Our target is Rus, a resolvase from the tailed phages (Caudoviricetes), belonging to a class of enzymes that cut Holliday junctions in DNA. The site is a mostly helical surface, where hydrophobic side chains sit among polar and charged ones.

Here is the target: MDCLCRVDEHDQLVYRLEFAQRPWTTNAERAGNRWERAELVKTWRSAFHVLAKSEKIPEMEWITVTVEPHQKGGRLQDVGACNPAVKAAVDGIVDAGVLPDDSSQYMKSLLFLPPQNDRNSLVLYIRGAKKERAR

And here is our starting nanobody: EVQLVESGGGLVQPGGSLRLSCAASGGTSSNNLMGWFRQAPGKEREFVAAIVINIGFPAYADSVKGRFTISADNSKNTAYLQMNSLKPEDTAVYYCAKGRYYSLYDWGQGTLVTVSS

A model of the two together, with the target as the first chain:
């Protein structure tokens, strides 16, 4: 039974993905037109697809995601306000083959940190267990 | 129905260079990802490079970083792969790919690159 829980550092992998763009918020999404929103979703989904491939994130049995938003200037976003950007980013990670989908079977949690006022960026920390065991 | 028009490729000596291009036309684009995979004889297809064409954001496999450069012309829906310092292990059929969602891609017909002394 405990063989499946035999964990070393390779079985609990941590990946850091950063996209140097300010994540948009629920309020900005509502205020923008549909063409701008569609383009943002496509762009961010594609960017995190590329980031996951570049970092060689393997297929995972499950993941957790910690969200670290950054903005330069302006009113600081409320915690969790950037969820639309994070949804697009996670869809990109799924597109890269990291998970079959983002259902609760595979995507265990999202933790939103408060935004930092230093630069325009979104950082995701991806933790999880590799699906296939090495021999 | 997306059509991918590939060009470039051929035979080159080790240390040489080649430039591949891929233009997408037709069909409805579902995302902004274009790139290349390659398949050597007896091996599985592997990721080489990709770019988010509307913002020029690239990514590379470790094996080609520093040697290959991917770029895009968004106005032409075209991606380019500049391959420098080519090695015999780069010999493969290079497939242009345009990303869809859920790990799906539209594929070009493939372009043979042979690096041989």

Residues are numbered sequentially along each chain, not by an antibody scheme. Every structure and outcome here comes from computation, with nothing measured at the bench. Each candidate is built on the best design so far, which we call the reference.

We begin with S29Y and F57H. The binder's Ser29, in CDR1, grazes target Lys42, while Phe57, in CDR2, rests on target Phe19, Ala47, Val50 and Leu51. What the pair produces is weaker predicted binding. No reliable pose emerges. Polar histidine may suit that hydrophobic patch poorly, but we cannot separate the two substitutions.

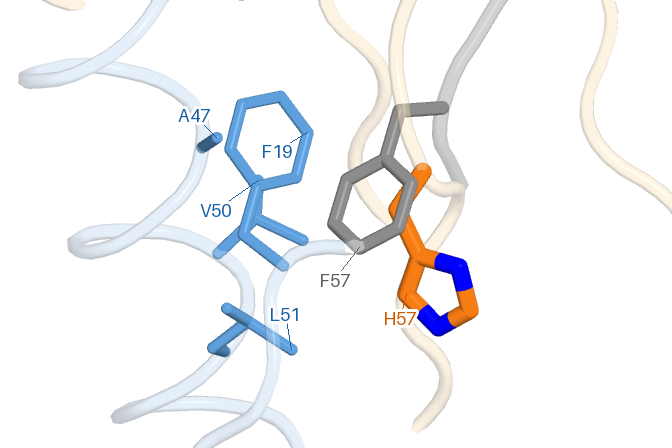
F57H is laid onto the reference pose, with the old side chain gray, the new one orange, and target Phe19, Ala47, Val50 and Leu51 blue. Only one of the repeated predictions is pictured each time, with dashes for its possible hydrogen bonds; the text follows the consensus of the predictions, so the two can differ.

Next is I55F, in CDR2, where isoleucine contacts target Phe19 and Thr43. Predicted affinity turns out lower. The binder's placement becomes uncertain, perhaps because a rigid ring fits badly in the isoleucine's space.

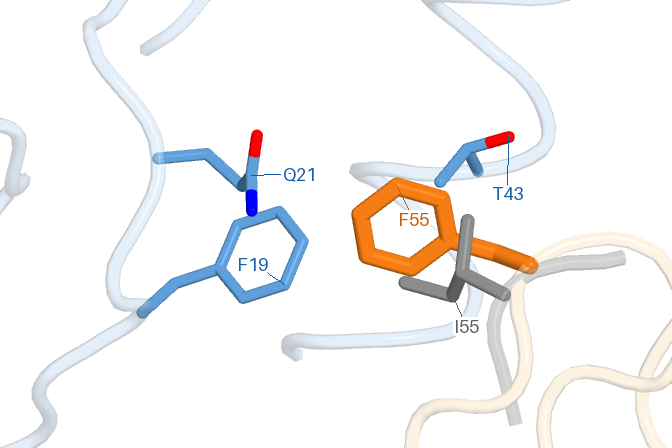
I55F appears beside target Phe19, Gln21 and Thr43.

Now take F57K with Y101D. The binder's Phe57 covers the hydrophobic patch, and its Tyr101, in CDR3, lies against target Arg45 and Asp95. The prediction flags affinity as down. There is no dependable pose, though burying lysine's charge in that patch would plausibly be costly.

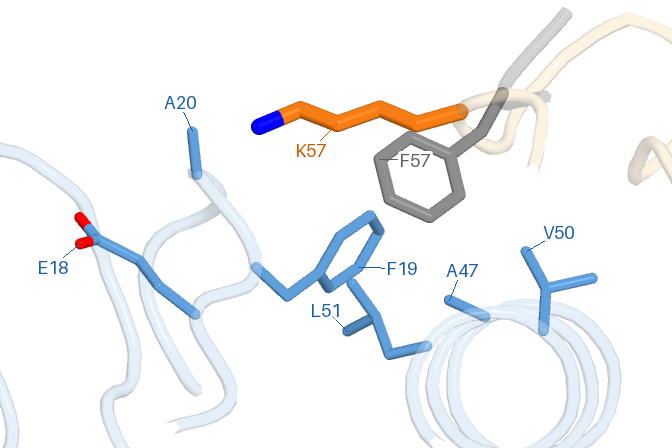
F57K is overlaid on the reference pose, near target Phe19, Ala47, Val50 and Leu51.

P58A replaces a CDR2 proline that makes no lasting contact with the target. Following this substitution, the target is expected to be bound far better than by the reference. Alanine makes no lasting contact either, so contacts don't explain the gain; possibly the backbone beside the binder's Phe57 is freer to settle. We carry P58A forward.

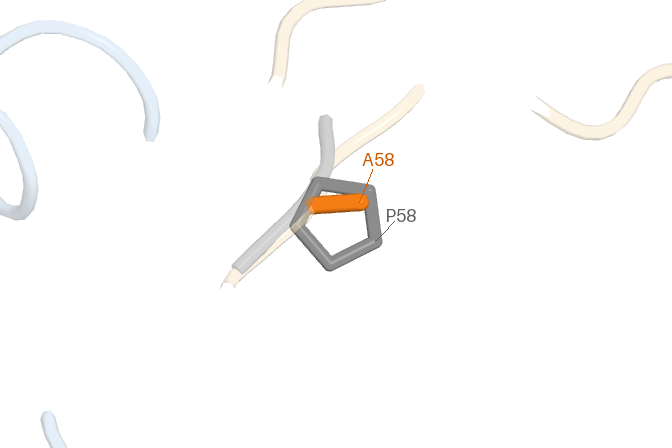
P58A is shown with no target residue close enough to draw.

Y102R and Y105F come together in CDR3. The binder's Tyr102 hydrogen-bonds through its backbone to target Asp95, and its Tyr105 both touches and hydrogen-bonds to target His49. What happens to predicted binding is that it drops sharply. The arginine keeps the backbone bond but brings positive charge near target Arg45, while the phenylalanine keeps the packing without the hydrogen bond. The binder's Phe47, Phe57 and Tyr101 also lose touch with target Lys53, Val50 and Asp95, respectively. Repulsion and the missing hydroxyl could both contribute.

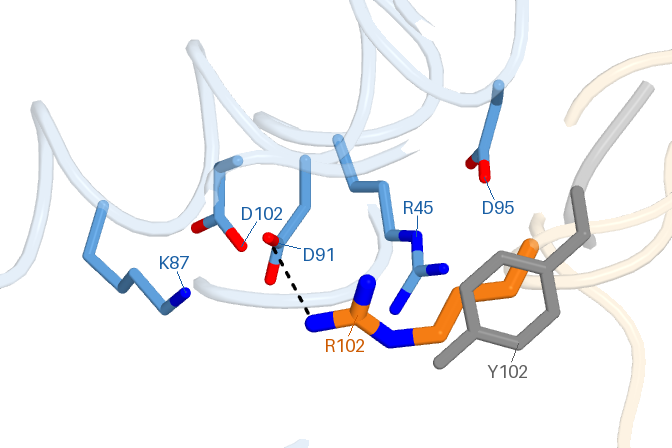
Y102R is shown among target Arg45, Lys87, Asp91, Asp95 and Asp102.

Consider L33I, in CDR1, where leucine sits against target His49 and Val50. What this produces is much tighter modelled binding. Isoleucine keeps both contacts and adds target Ser46. Elsewhere, the binder's framework Glu46 gains a salt bridge to target Lys56, while its Phe57 and Ala59 ease off target Val50. Branching nearer the backbone may seat the binder better on the helix. L33I joins the reference.

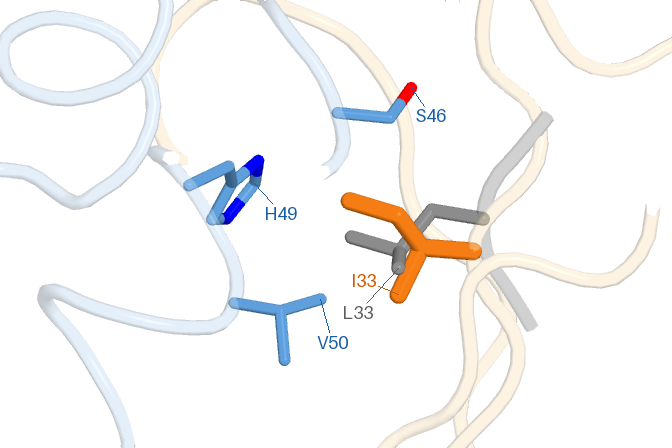
L33I faces target Ser46, His49 and Val50.

The next candidate combines I33L with Y102F. The binder's Ile33 touches target Ser46, His49 and Val50, and its Tyr102 bonds through the backbone to target Asp95. Computed affinity turns out far lower. That bond survives and the binder's Phe57 regains target Val50, but the contact with target Ser46 and the salt bridge disappear. Since this undoes the previous gain, leucine is the likelier cause.

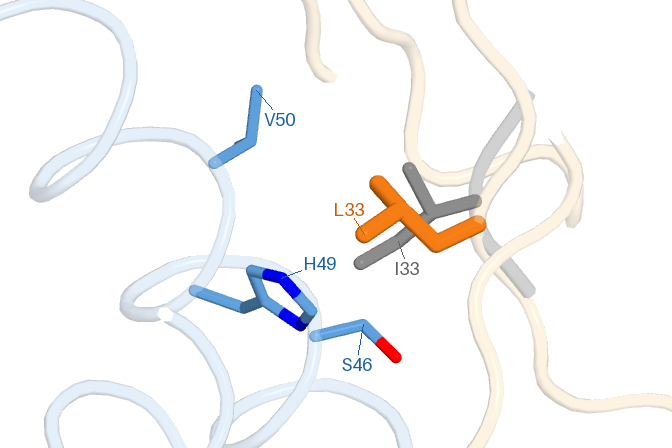
I33L is drawn with target Ser46, His49 and Val50.

L104A shortens a CDR3 leucine that has no consistent partner on the target. The affinity prediction reads about level, so the reference stays. Alanine finds no partner either, suggesting that this side chain adds little to the interface.

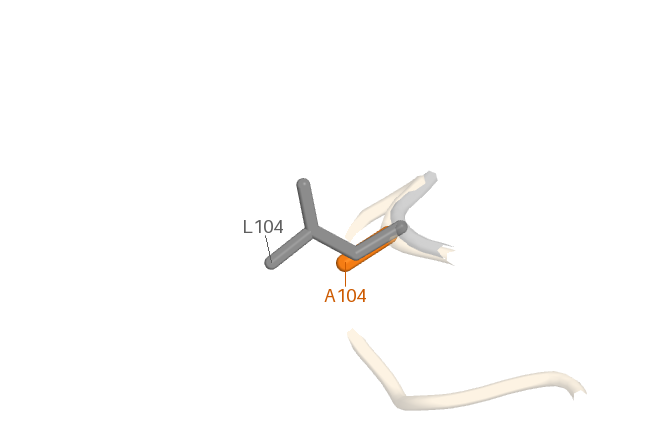
L104A appears without any target residue in drawing range.

Now we pair I33V with Y105N. The binder's Ile33 meets target Ser46, His49 and Val50; its Tyr105 hydrogen-bonds to target His49 and leans on both that residue and Lys53. With these substitutions, the target is predicted to be bound far worse than by the reference. No trustworthy pose results. Both side chains shrink, so lost packing at either could be responsible.

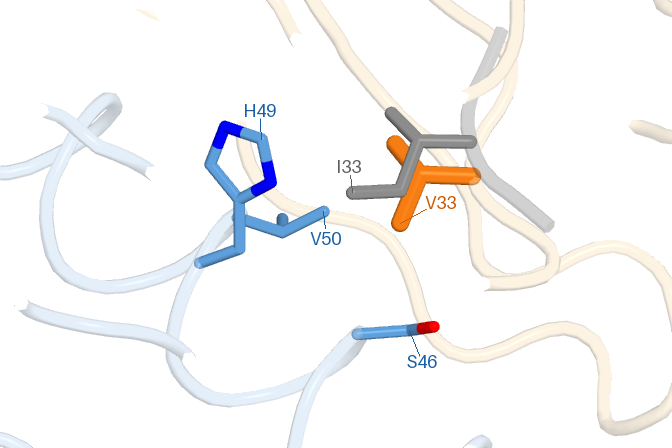
I33V sits beside target Ser46, His49 and Val50.

Then come I53T and Y101D. The binder's Ile53, in CDR2, has no stable target contact, while its Tyr101 lies on target Arg45 and Asp95. What happens to modelled binding is that it goes up. Neither new residue holds a steady contact, but CDR3 rearranges. Its Tyr102 and Ser103 give up backbone hydrogen bonds to target Asp95; the tyrosine now meets target Arg45 and makes a backbone bond to target His49, and the serine nestles against Asp95. That shift may explain the gain, though neither substitution can be credited alone. We keep both.

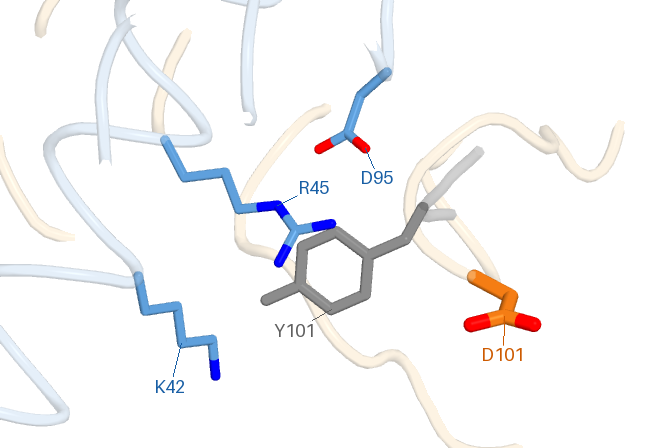
Y101D is shown near target Lys42, Arg45 and Asp95.

N32Q lengthens a CDR1 asparagine that now only brushes target Lys42 and Ser46. What it produces is essentially unaltered predicted binding. Glutamine just skims target Ser46, probably too lightly to matter, and we leave it behind.

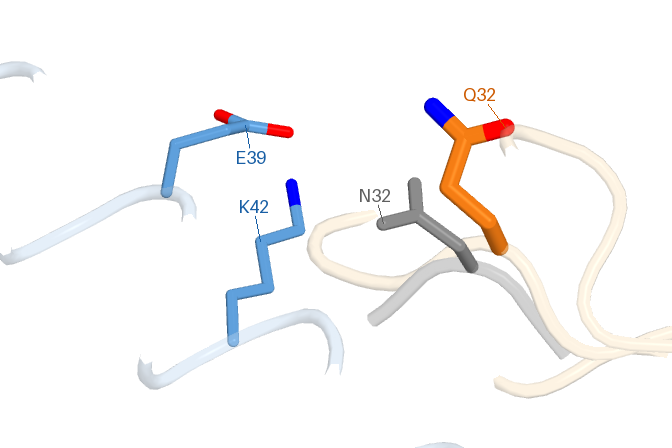
N32Q appears with target Glu39 and Lys42.

N32T replaces that same lightly touching asparagine. Expected affinity turns out about unchanged, and the reference stands. Threonine does hydrogen-bond to target Ser46, but such a bond may simply replace one with water.

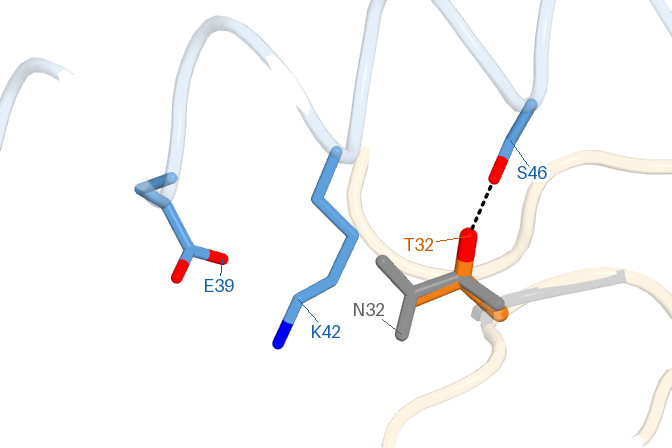
N32T appears with target Glu39, Lys42 and Ser46.

A59F enlarges a CDR2 alanine lying just within reach of target Val50, Leu51 and Ser54. Here the prediction flags a steep fall in affinity. The binder cannot be placed with confidence, and the ring may be too bulky for the gap.

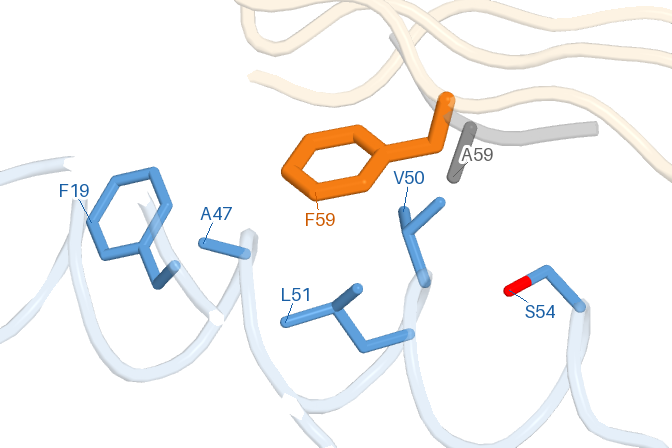
A59F is drawn against target Phe19, Ala47, Val50, Leu51 and Ser54.

Staying in CDR2, we combine A50V and F57R. The alanine touches target Val50, and the phenylalanine covers target Phe19, Ala47 and Leu51. Following these changes, the target is expected to be bound far less well than by the reference. The pose is unresolved; crowding by valine, charge on the hydrophobic patch, or both could be the cause.

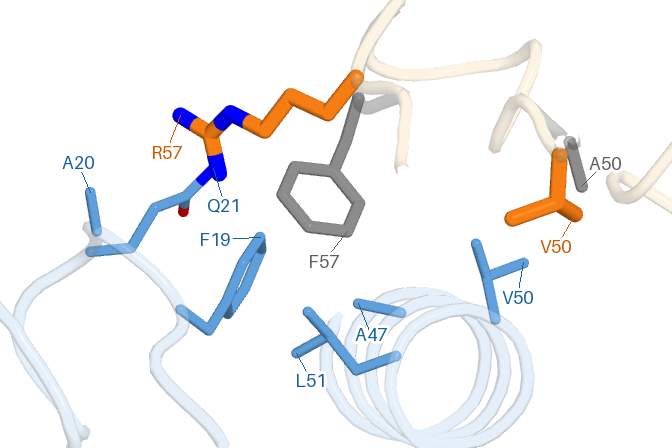
F57R and A50V are laid onto the reference pose, near target Phe19, Ala47, Val50 and Leu51.

N31S alters a CDR1 asparagine that grazes target Lys42 and Ser46. Predicted binding more or less stays put, as does the reference. Serine still brushes target Lys42, and the binder's Asn32 gains a hydrogen bond to target Ser46, which again seems to be worth little.

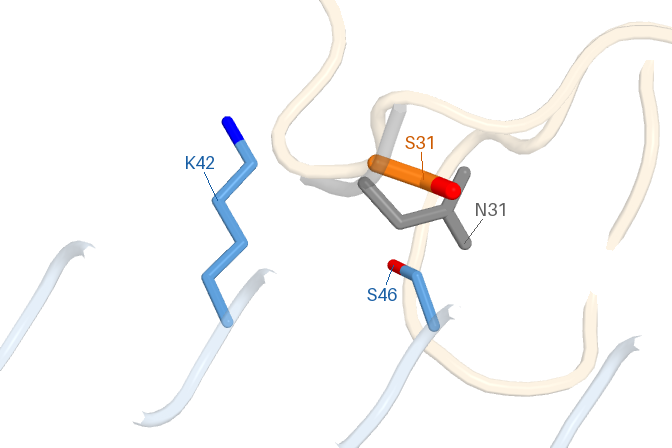
N31S is shown beside target Lys42 and Ser46.

Now take Y102F alone. This CDR3 tyrosine rests on target Arg45 and Asp95, with a backbone bond to target His49. What the substitution produces is much the same computed binding, so it is not kept. Phenylalanine retains only the contact with target Arg45, suggesting that the hydroxyl is dispensable in this arrangement.

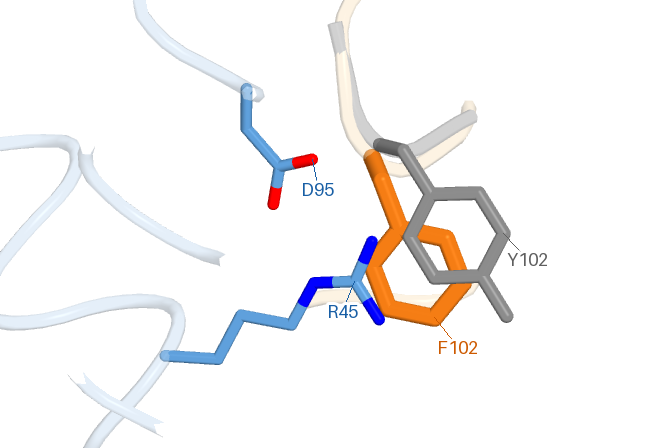
Y102F is drawn with target Arg45 and Asp95.

S30T adds a methyl group to a CDR1 serine in glancing contact with target Lys42. Predicted affinity turns out practically unchanged, and serine stays. Threonine touches just as lightly, as we might expect at the rim of an interface.

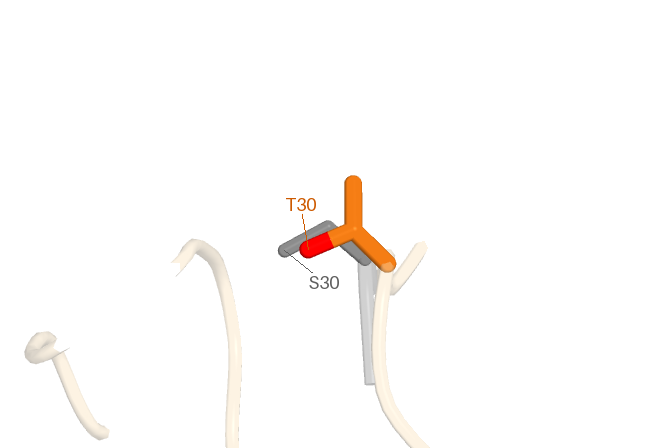
S30T is shown with no target residue near enough to include.

Our best design therefore carries L33I, I53T, P58A and Y101D. Its modelled interface is confident, and it is predicted to bind far better than the starting nanobody.

Its sequence is: EVQLVESGGGLVQPGGSLRLSCAASGGTSSNNIMGWFRQAPGKEREFVAAIVTNIGFAAYADSVKGRFTISADNSKNTAYLQMNSLKPEDTAVYYCAKGRDYSLYDWGQGTLVTVSS

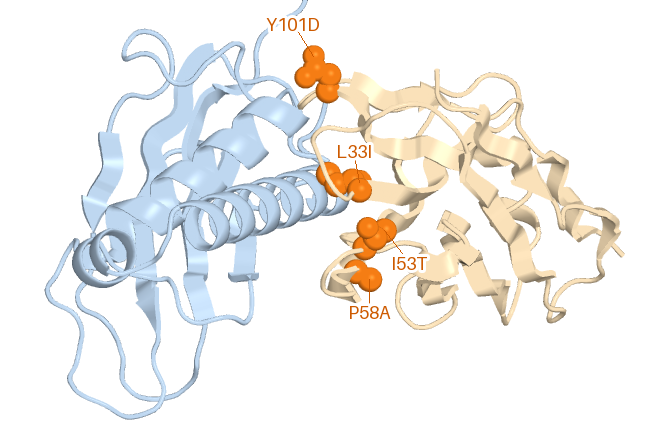
The whole final complex has the target in pale blue and the binder in pale orange, with side chains that differ from the start as orange spheres.

So what does this target want? The predictions favor closely fitted hydrophobic side chains along its helix: the binder's Ile33 against target Ser46, His49 and Val50, and its Val52, Ile55 and Phe57 over the surface around target Phe19, Ala47 and Leu51. In CDR3, they favor an aromatic ring at 102 against target Arg45, and keeping Tyr105 on target His49, although that tyrosine is only ever replaced alongside another substitution. Around this core, the binder's Asn54, Phe47 and Glu46 engage target Thr43, Lys53 and Lys56, respectively.

The predictions also favor alanine over proline at binder position 58, and Thr53 together with Asp101, though none of these makes a steady contact. They are largely indifferent to the modest changes tried at binder positions 30 to 32, and to trimming 104. They argue against leucine at 33 and bulky rings at 55 or 59 and, on the less certain evidence of paired substitutions, against polar or charged residues at 57 and positive charge at 102.